Target, the sulfur relay protein TusB/DsrH from Halieaceae (possibly a single domain): MLLHTLNAGSSTDSFRDCLRSSQSGDAIVLLGDGVYCALANSAARQALDDCPARLLALASDVFAAGIADRVGDVALIDMDAFVALSEFYPRQLAWY

Starting nanobody, numbered sequentially along its chain: EVQLVESGGGLVQAGGSLRLSCVASGITVRRSSLAWYRQPPGNERDWVATIIGSIILYADSVKGRFTVSRDNAKNTLYLQMNSLEPEDTATYYCWDIRRKIWGQGTLVTVSS

Structure prediction before any mutation:
């Protein structure tokens, strides 16, 4: 079980490598520049939705980017939940 | 001070159901990140399920049979256990992930 943090846009090798590495039981947390990958009706969002990992986005970064009304039903987590996930998952990969 | 107190354990036949409770004090279950673990006799503690915000995760061995829920009015975390098997025999513990606090446990025995 891996927790992936994705801080990169959909045109990057980091985005493709994150999705390629993901497995069932993993989670992907979009943060920083990665939150734009959650935009509804985008190719990036479709690719993430097709991925076996659970898709999450850091709420504070989504709001700071001004896209909260454009990410559809993506699961938003606050910082306390993100820290709890980081303490729960045994291994983590940061993609940037 | 934060306390977690489990209850609802007992003896049940295979195929049966039990609901375990974890009553919290000093924290609110609504805002807490919590988990269920179990310790089979003579073995280490195994993860069962986790609830973090709206995210609920289950171990593969219990998926589809066990359900976690919160009752915020009673400040209680539940574990509904259905289709119990002898391999589910264990002491069940509630765990606060961020505070690293265990409950005292409740024993579940599943007879064949």
């Amino acid at each position: 079980m891996l927790l992936h943090t994705l801080n990169a846009g959909s045109s990057t090798d980091s985005f493709r490598d994150c999705l390629r590495s993901s497995q069932s039981g993993d989670a992907i947390v979009l943060l920083g520049d990665g939150v734009y990958c959650a935009l509804a009706n985008s190719a990036a969002r479709q690719a993430l939705d097709d991925c076996p990992a659970r898709l999450l986005a850091l709420a504070s970064d989504v709001f700071a980017a001004g896209i909260a009304d454009r990410v559809g039903d993506v699961a938003l987590i606050d910082m306390d939940a993100f820290v709890a996930l980081s303490e729960f998952y045994p291994r983590q990969l940061a993609w940037y | 001070e934060v306390q977690l107190v489990e209850s609802g354990g007992g003896l049940v036949q295979a195929g049966g159901s039990l609901r375990l409770s974890c009553v919290a004090s000093g924290i609110t279950v609504r805002r807490s990140s919590l988990a269920w673990y179990r310790q089979p006799p003579g073995n280490e503690r195994d993860w069962v399920a986790t609830i973090i915000g709206s995210i609920i995760l289950y171990a593969d061995s219990v998926k589809g049979r066990f359900t976690v829920s919160r009752d915020n009015a009673k400040n209680t975390l539940y574990l509904q256990m259905n289709s119990l098997e002898p391999e589910d025999t264990a002491t069940y513990y509630c765990w606060d992930i961020r505070r690293k606090i265990w409950g005292q446990g409740t024993l579940v025995t599943v007879s064949s």

All structures and binding changes described here were computed, and none was measured in a laboratory.

## Variant 1: I52L and I55V

Together, the CDR2 replacements I52L and I55V seemed to diminish predicted affinity relative to the starting design. The binder's Ile52 had rested against the target's helical residues Ala81, Ala84 and Leu85, while Ile55 met Arg54 and Leu56 on a target strand. The variant docked differently, with Leu52 against the target's Ile77 and Val55 retaining only Arg54. Both replacements preserved hydrophobic character, so side-chain shape probably mattered, though their effects could not be separated.

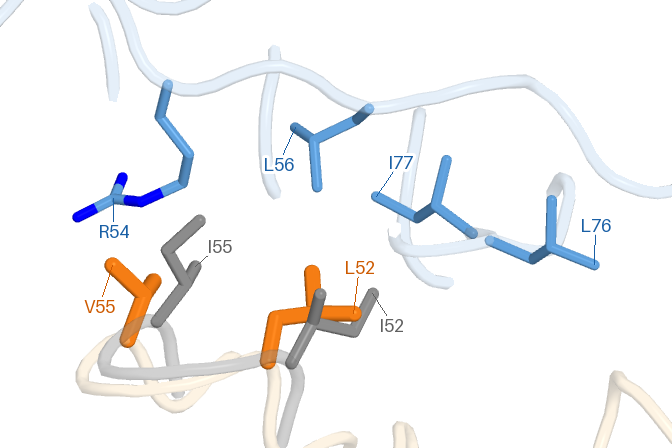
I52L and I55V near target Arg54, Leu56 and Ile77, with the old binder laid onto the new pose, old side chains gray, new ones orange and target residues blue. Here and below, any dashes link polar atoms that lie close in one sampled model; the discussion ignores those that don't recur across predictions.

## Variant 2: I55V and K100T

With I55V and K100T made, recognition of the target was predicted to deteriorate sharply, and no reliable binding arrangement emerged. Valine shortened the binder side chain that had touched the target's Arg54 and Leu56. In CDR3, threonine removed the positive charge with which Lys100 had formed a salt bridge to the target's Glu87. Either loss could have contributed.

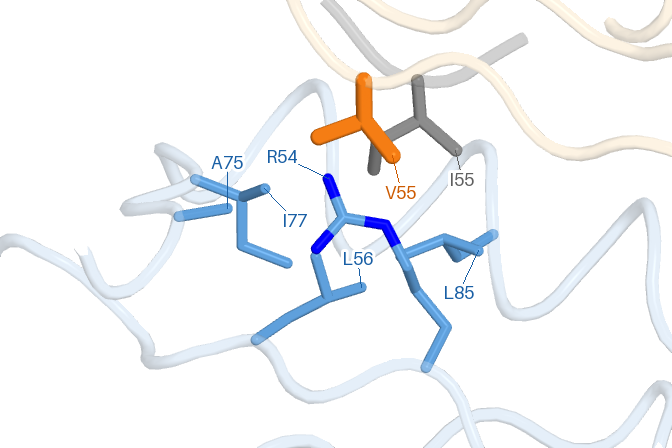
I55V beside target Arg54, Leu56, Ile77 and Leu85.

## Variant 3: I55L

The thing to know about I55L was that it left the predicted interaction with the target about the same. The binder's Leu55 reached the target's Arg54 and Leu56, just as isoleucine had. The site apparently accepted a differently branched side chain of equal size. With no clear gain, the starting design was retained.

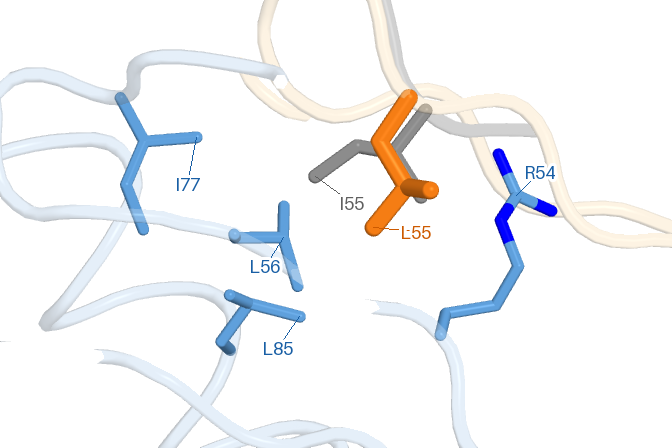
I55L beside target Arg54, Leu56, Ile77 and Leu85.

## Variant 4: T50R and L57V

So, the T50R and L57V variant versus the starting design: the variant was predicted to bind far more weakly. Both CDR2 residues had leaned on the target's Phe88, and the binder's Leu57 had also touched Arg54 and Tyr89. The variant could not be placed with confidence. A long, charged arginine may have crowded the aromatic ring, or valine may have been too short to reach its partners.

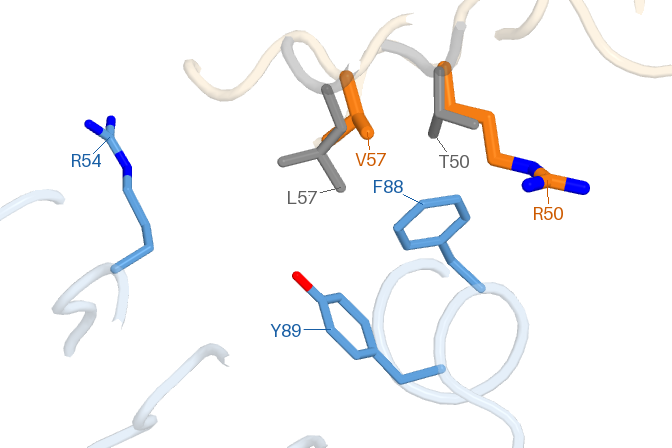
T50R and L57V near target Arg54, Phe88 and Tyr89.

## Variant 5: I56L

Against the starting design, I56L was predicted to make the nanobody a better binder. In CDR2, Ile56 had only grazed the target's Arg54, whereas Leu56 formed a backbone hydrogen bond to it. In CDR3, Ile97 gained contact with the target's Glu87 and left Ala84, and Lys100 lost its salt bridge to Glu87.

Because the new bond involved the backbone, leucine may have helped indirectly, by letting the loop settle differently. I56L was carried forward in the best design so far.

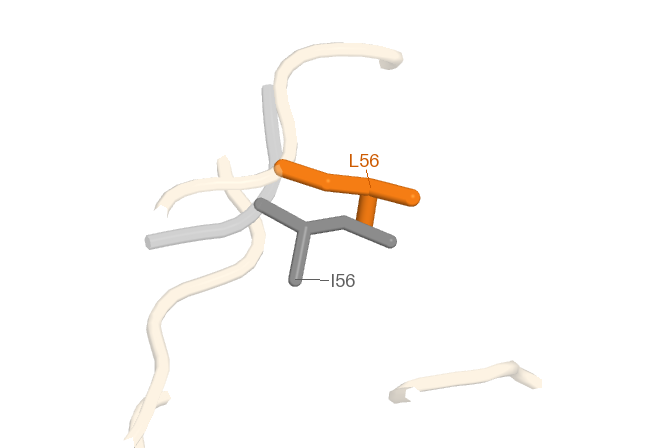
I56L, with no target residue close enough to be drawn.

## Variant 6: I55F and I97R

The variant carrying I55F and I97R had much lower predicted affinity than the best design so far, and its docking was uncertain. The binder's Ile55 had been nestled among the target's Arg54, Leu56 and Ile77, where a rigid phenyl ring may have been too bulky. Ile97 had touched the target's Glu87 and Phe88. Arginine there might in principle have paired with the glutamate, but it also brought charge to a partly nonpolar contact.

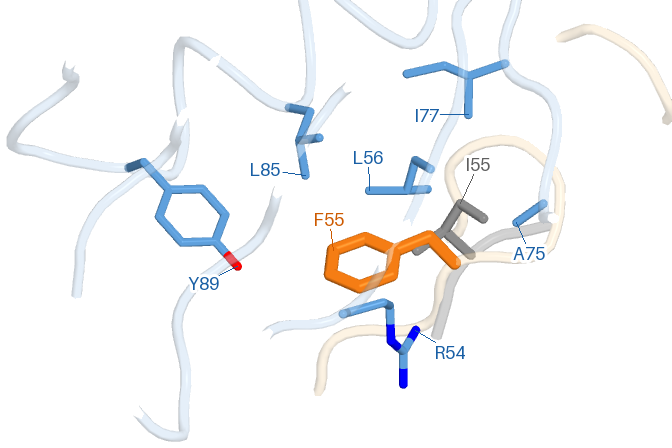
I55F near target Arg54, Leu56, Ile77 and Leu85.

## Variant 7: G53Y

G53Y seemed to diminish predicted affinity, so it was set aside. The binder's Gly53, in CDR2, had made no lasting contact, while tyrosine reached Asp80 and Ala81 on the target helix. The binder's Ile55 also gained the target's Leu85 and Leu57 gained Arg54, but Arg98 lost Ala84. These contacts did not readily explain the decline, and showed that touching more of the target need not improve a prediction.

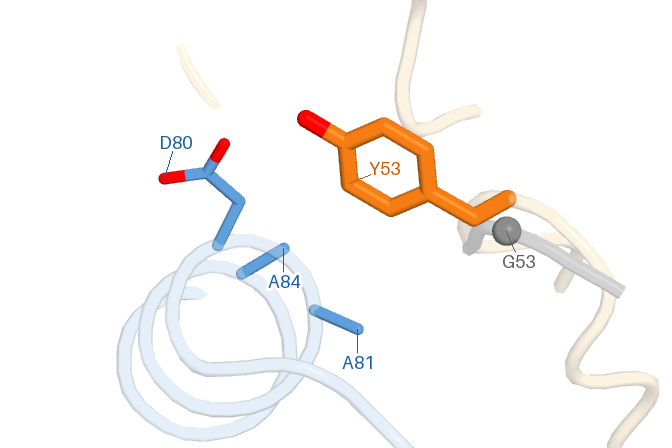
G53Y beside target Asp80, Ala81 and Ala84.

## Variant 8: I55L and L57R

When I55L and L57R were made together, modelled recognition deteriorated severely, leaving no dependable pose. Since I55L had been tolerated in the starting design, L57R was the likelier cause, although it was not tried alone. The binder's Leu57 had lain against the target's Phe88. Arginine put a positive charge at that nonpolar contact, near the target's own Arg54, which may have repelled it.

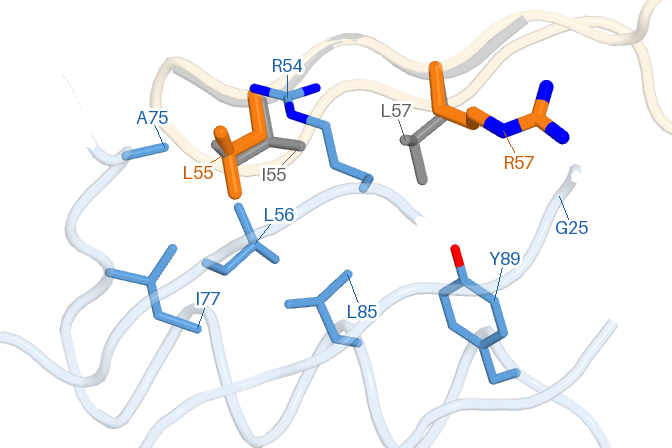
L57R and I55L near target Arg54, Leu56, Leu85 and Tyr89, with the variant laid onto the earlier design's pose.

## Variant 9: I52V and L57I

The notable thing about I52V with L57I was that the pair greatly weakened the predicted interaction. The binder adopted another pose. Its residue 52 moved from the target's Ala81, Ala84 and Leu85 to Leu56 and Ala75, while residue 57 left Phe88 and took over the vacated helical patch. Hydrophobic side chains still found partners, but the new pairing apparently fitted much less well.

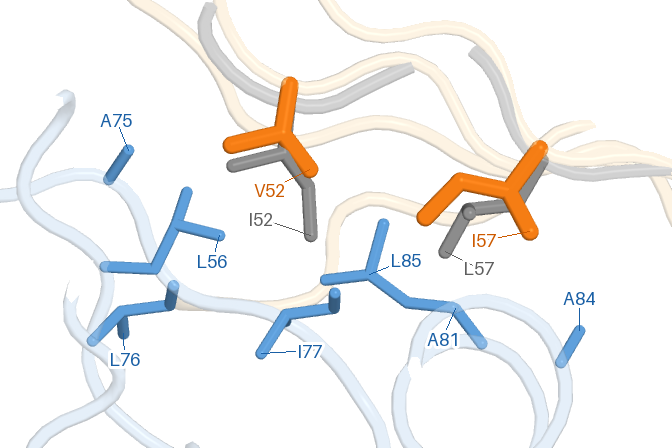
I52V and L57I near target Leu56, Ala75, Ala81, Ala84 and Leu85, with the old binder laid onto the new pose.

## Variant 10: L57F

Set beside the best design so far, the L57F variant was predicted to bind more weakly. The binder's Phe57 kept the target's Phe88 and added Arg54 and Leu85. In CDR3, Arg98 and Lys100 gained salt bridges to the target's Asp80 and Glu87, respectively, and Ile97 traded Glu87 for Ala84. However, the framework's Trp47 lost the target's Met1, and Ile55 lost Ile77. The larger ring may have nudged the binder out of its preferred seating, at a cost the salt bridges did not repay.

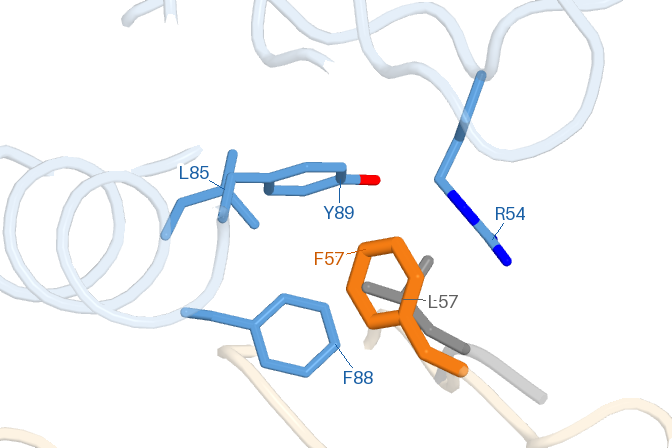
L57F beside target Arg54, Leu85, Phe88 and Tyr89.

## Variant 11: I97V

Against the best design so far, I97V was predicted to leave binding essentially unchanged. The binder's Val97 touched the target's Glu87 and Phe88 as isoleucine had, suggesting that the extra carbon of isoleucine contributed little here. The replacement was not adopted at this step.

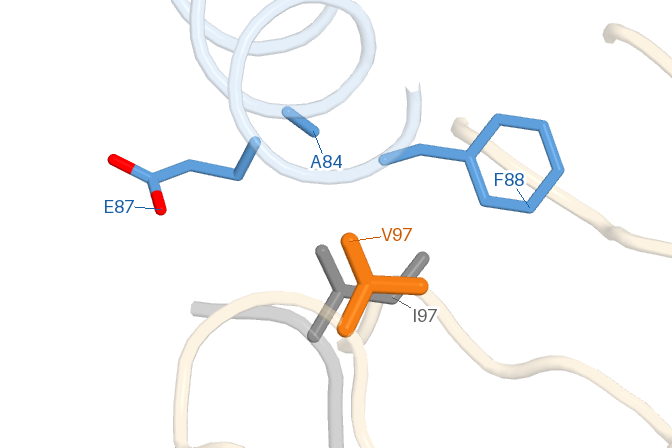
I97V beside target Ala84, Glu87 and Phe88.

## Variant 12: I97F and R98E

For the variant with I97F and R98E, computed affinity fell far below that of the best design so far, and no convincing complex formed. The binder's Arg98 had lain along the target's Val83 and Ala84 and formed a salt bridge with Glu87. Glutamate reversed that charge near both Glu87 and Asp80, making repulsion plausible. Phenylalanine at binder position 97 may also have crowded the target's Phe88.

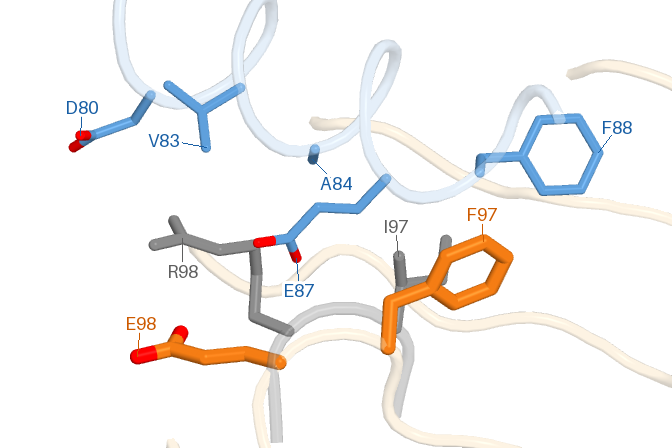
I97F and R98E near target Asp80, Val83, Glu87 and Phe88, with the variant laid onto the earlier design's pose.

## Variant 13: G53Y and I97V

G53Y combined with I97V seemed to enhance predicted affinity. The binder's Tyr53 lay across the target's Asp80, Ala81 and now Ala84, while Val97 kept Phe88 and let go of Glu87. The binder's Ile52 exchanged the target's Ala81 for Phe88, Ile55 gained Leu85, Leu57 gained Arg54, and Arg98 lost Ala84.

In the same background, G53Y alone had been unfavorable and I97V alone neutral, so the predicted benefit belonged to the combination. Perhaps the smaller valine gave the binder room to settle with tyrosine against the helix. Both replacements joined I56L in the best design so far.

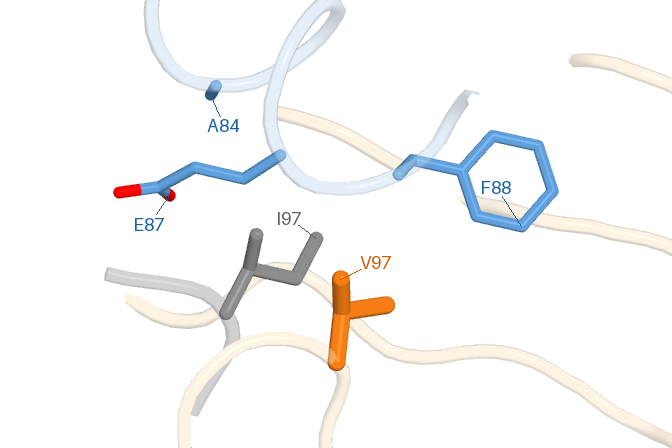
I97V beside target Ala84, Glu87 and Phe88.

## Variant 14: L57I

Once L57I was made, recognition was predicted to deteriorate greatly. The binder's Leu57 had touched the target's Arg54, Phe88 and Tyr89, but isoleucine kept only Tyr89 as the pose shifted. The two side chains are isomers, so the likely difficulty was shape: isoleucine branches nearer the backbone. This replacement may also have contributed to the decline of variant 9.

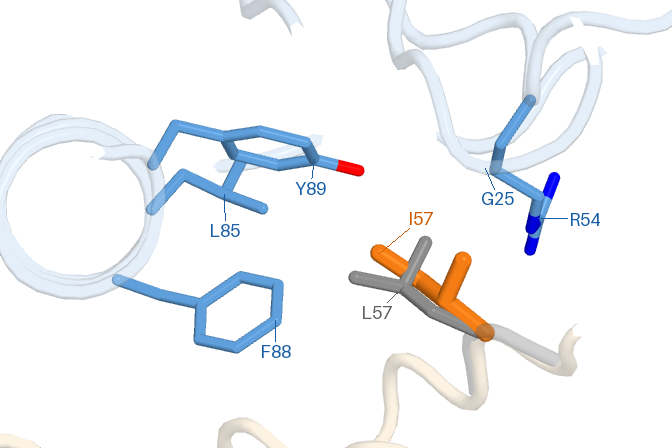
L57I near target Arg54, Leu85, Phe88 and Tyr89.

## Variant 15: L56P

The point about L56P was that it weakened the predicted interaction. In the best design so far, the binder's Leu56 now only brushed the target's Arg54. Pro56 formed a backbone hydrogen bond to that residue, yet the neighboring Ile55 lost the target's Leu85. The hydrogen bond was evidently not enough to make a variant better, and proline's constrained backbone may have displaced its neighbor.

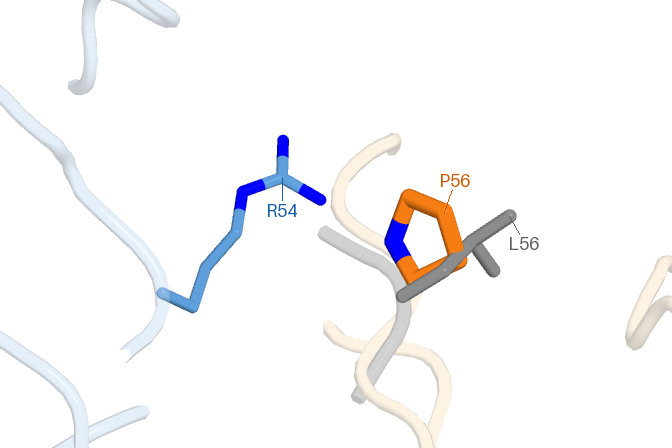
L56P beside target Arg54.

## Variant 16: Y53W and L57I

Compared with the best design so far, the Y53W and L57I variant was expected to bind far more weakly, and had no trustworthy pose. Tryptophan enlarged the binder's ring lying over the target's Asp80, Ala81 and Ala84. However, L57I had already caused a large predicted decline alone, so this variant said little about tryptophan itself.

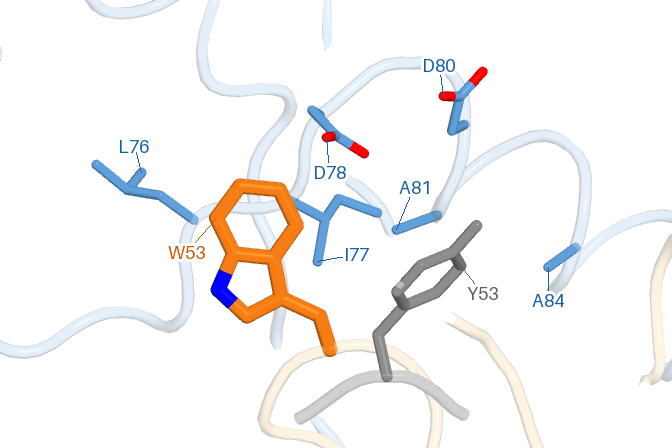
Y53W near target Ile77, Asp80, Ala81 and Ala84.

## Variant 17: R30S

Against the best design so far, R30S was predicted to leave binding about the same, and it was not kept. Neither arginine nor serine at this CDR1 position made lasting contact with the target, which probably explained the indifference. The binder's Val97 regained the target's Glu87 without evident benefit.

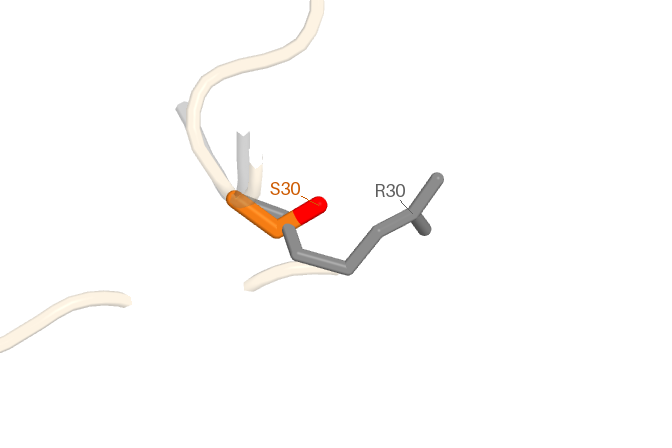
R30S, with no target residue close enough to be drawn.

## What the target wants from a binder

The best design overall was variant 13, carrying G53Y, I56L and I97V. It had a confidently modelled interface and was predicted to bind far better than the starting nanobody.

Final sequence: EVQLVESGGGLVQAGGSLRLSCVASGITVRRSSLAWYRQPPGNERDWVATIIYSILLYADSVKGRFTVSRDNAKNTLYLQMNSLEPEDTATYYCWDVRRKIWGQGTLVTVSS

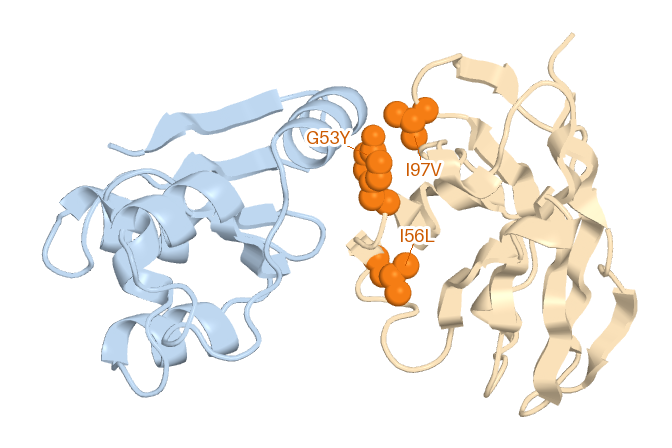
The whole final complex, with the target pale blue, the binder pale orange and side chains that differ from the start as orange spheres.

The predictions favored closely fitted, largely nonpolar contacts around the target's Phe88, which met the binder's Trp47, Thr50, Ile52, Leu57 and Val97. Binder position 57 was especially selective, preferring leucine to both isoleucine and phenylalanine. Ile52 also covered the target's Ala84 and Leu85, and both variants that replaced it, each with a second replacement, docked differently and fared worse. Position 55, facing the target's Leu56, Ile77 and Leu85, suited a medium-sized aliphatic side chain: isoleucine or, in the starting design, leucine.

Tyrosine at binder position 53 was favored over the target's Asp80, Ala81 and Ala84 when accompanied by Val97. Leucine was preferred at binder position 56, probably for its influence on the loop. Among polar contacts, the binder's Arg98 supplied a positive charge for the target's Glu87, and the framework's Asp60 hydrogen-bonded to Ser24, although Asp60 was never varied.

The predictions argued against proline at binder position 56 and branching near the backbone at 57. More tentatively, because these came only in pairs, they disfavored arginine at 50, 57 or 97, valine at 55, phenylalanine at 55 or 97, and a negative charge at 98. Overall, they favored preserving the fit of CDR2 over simply adding bulk or salt bridges.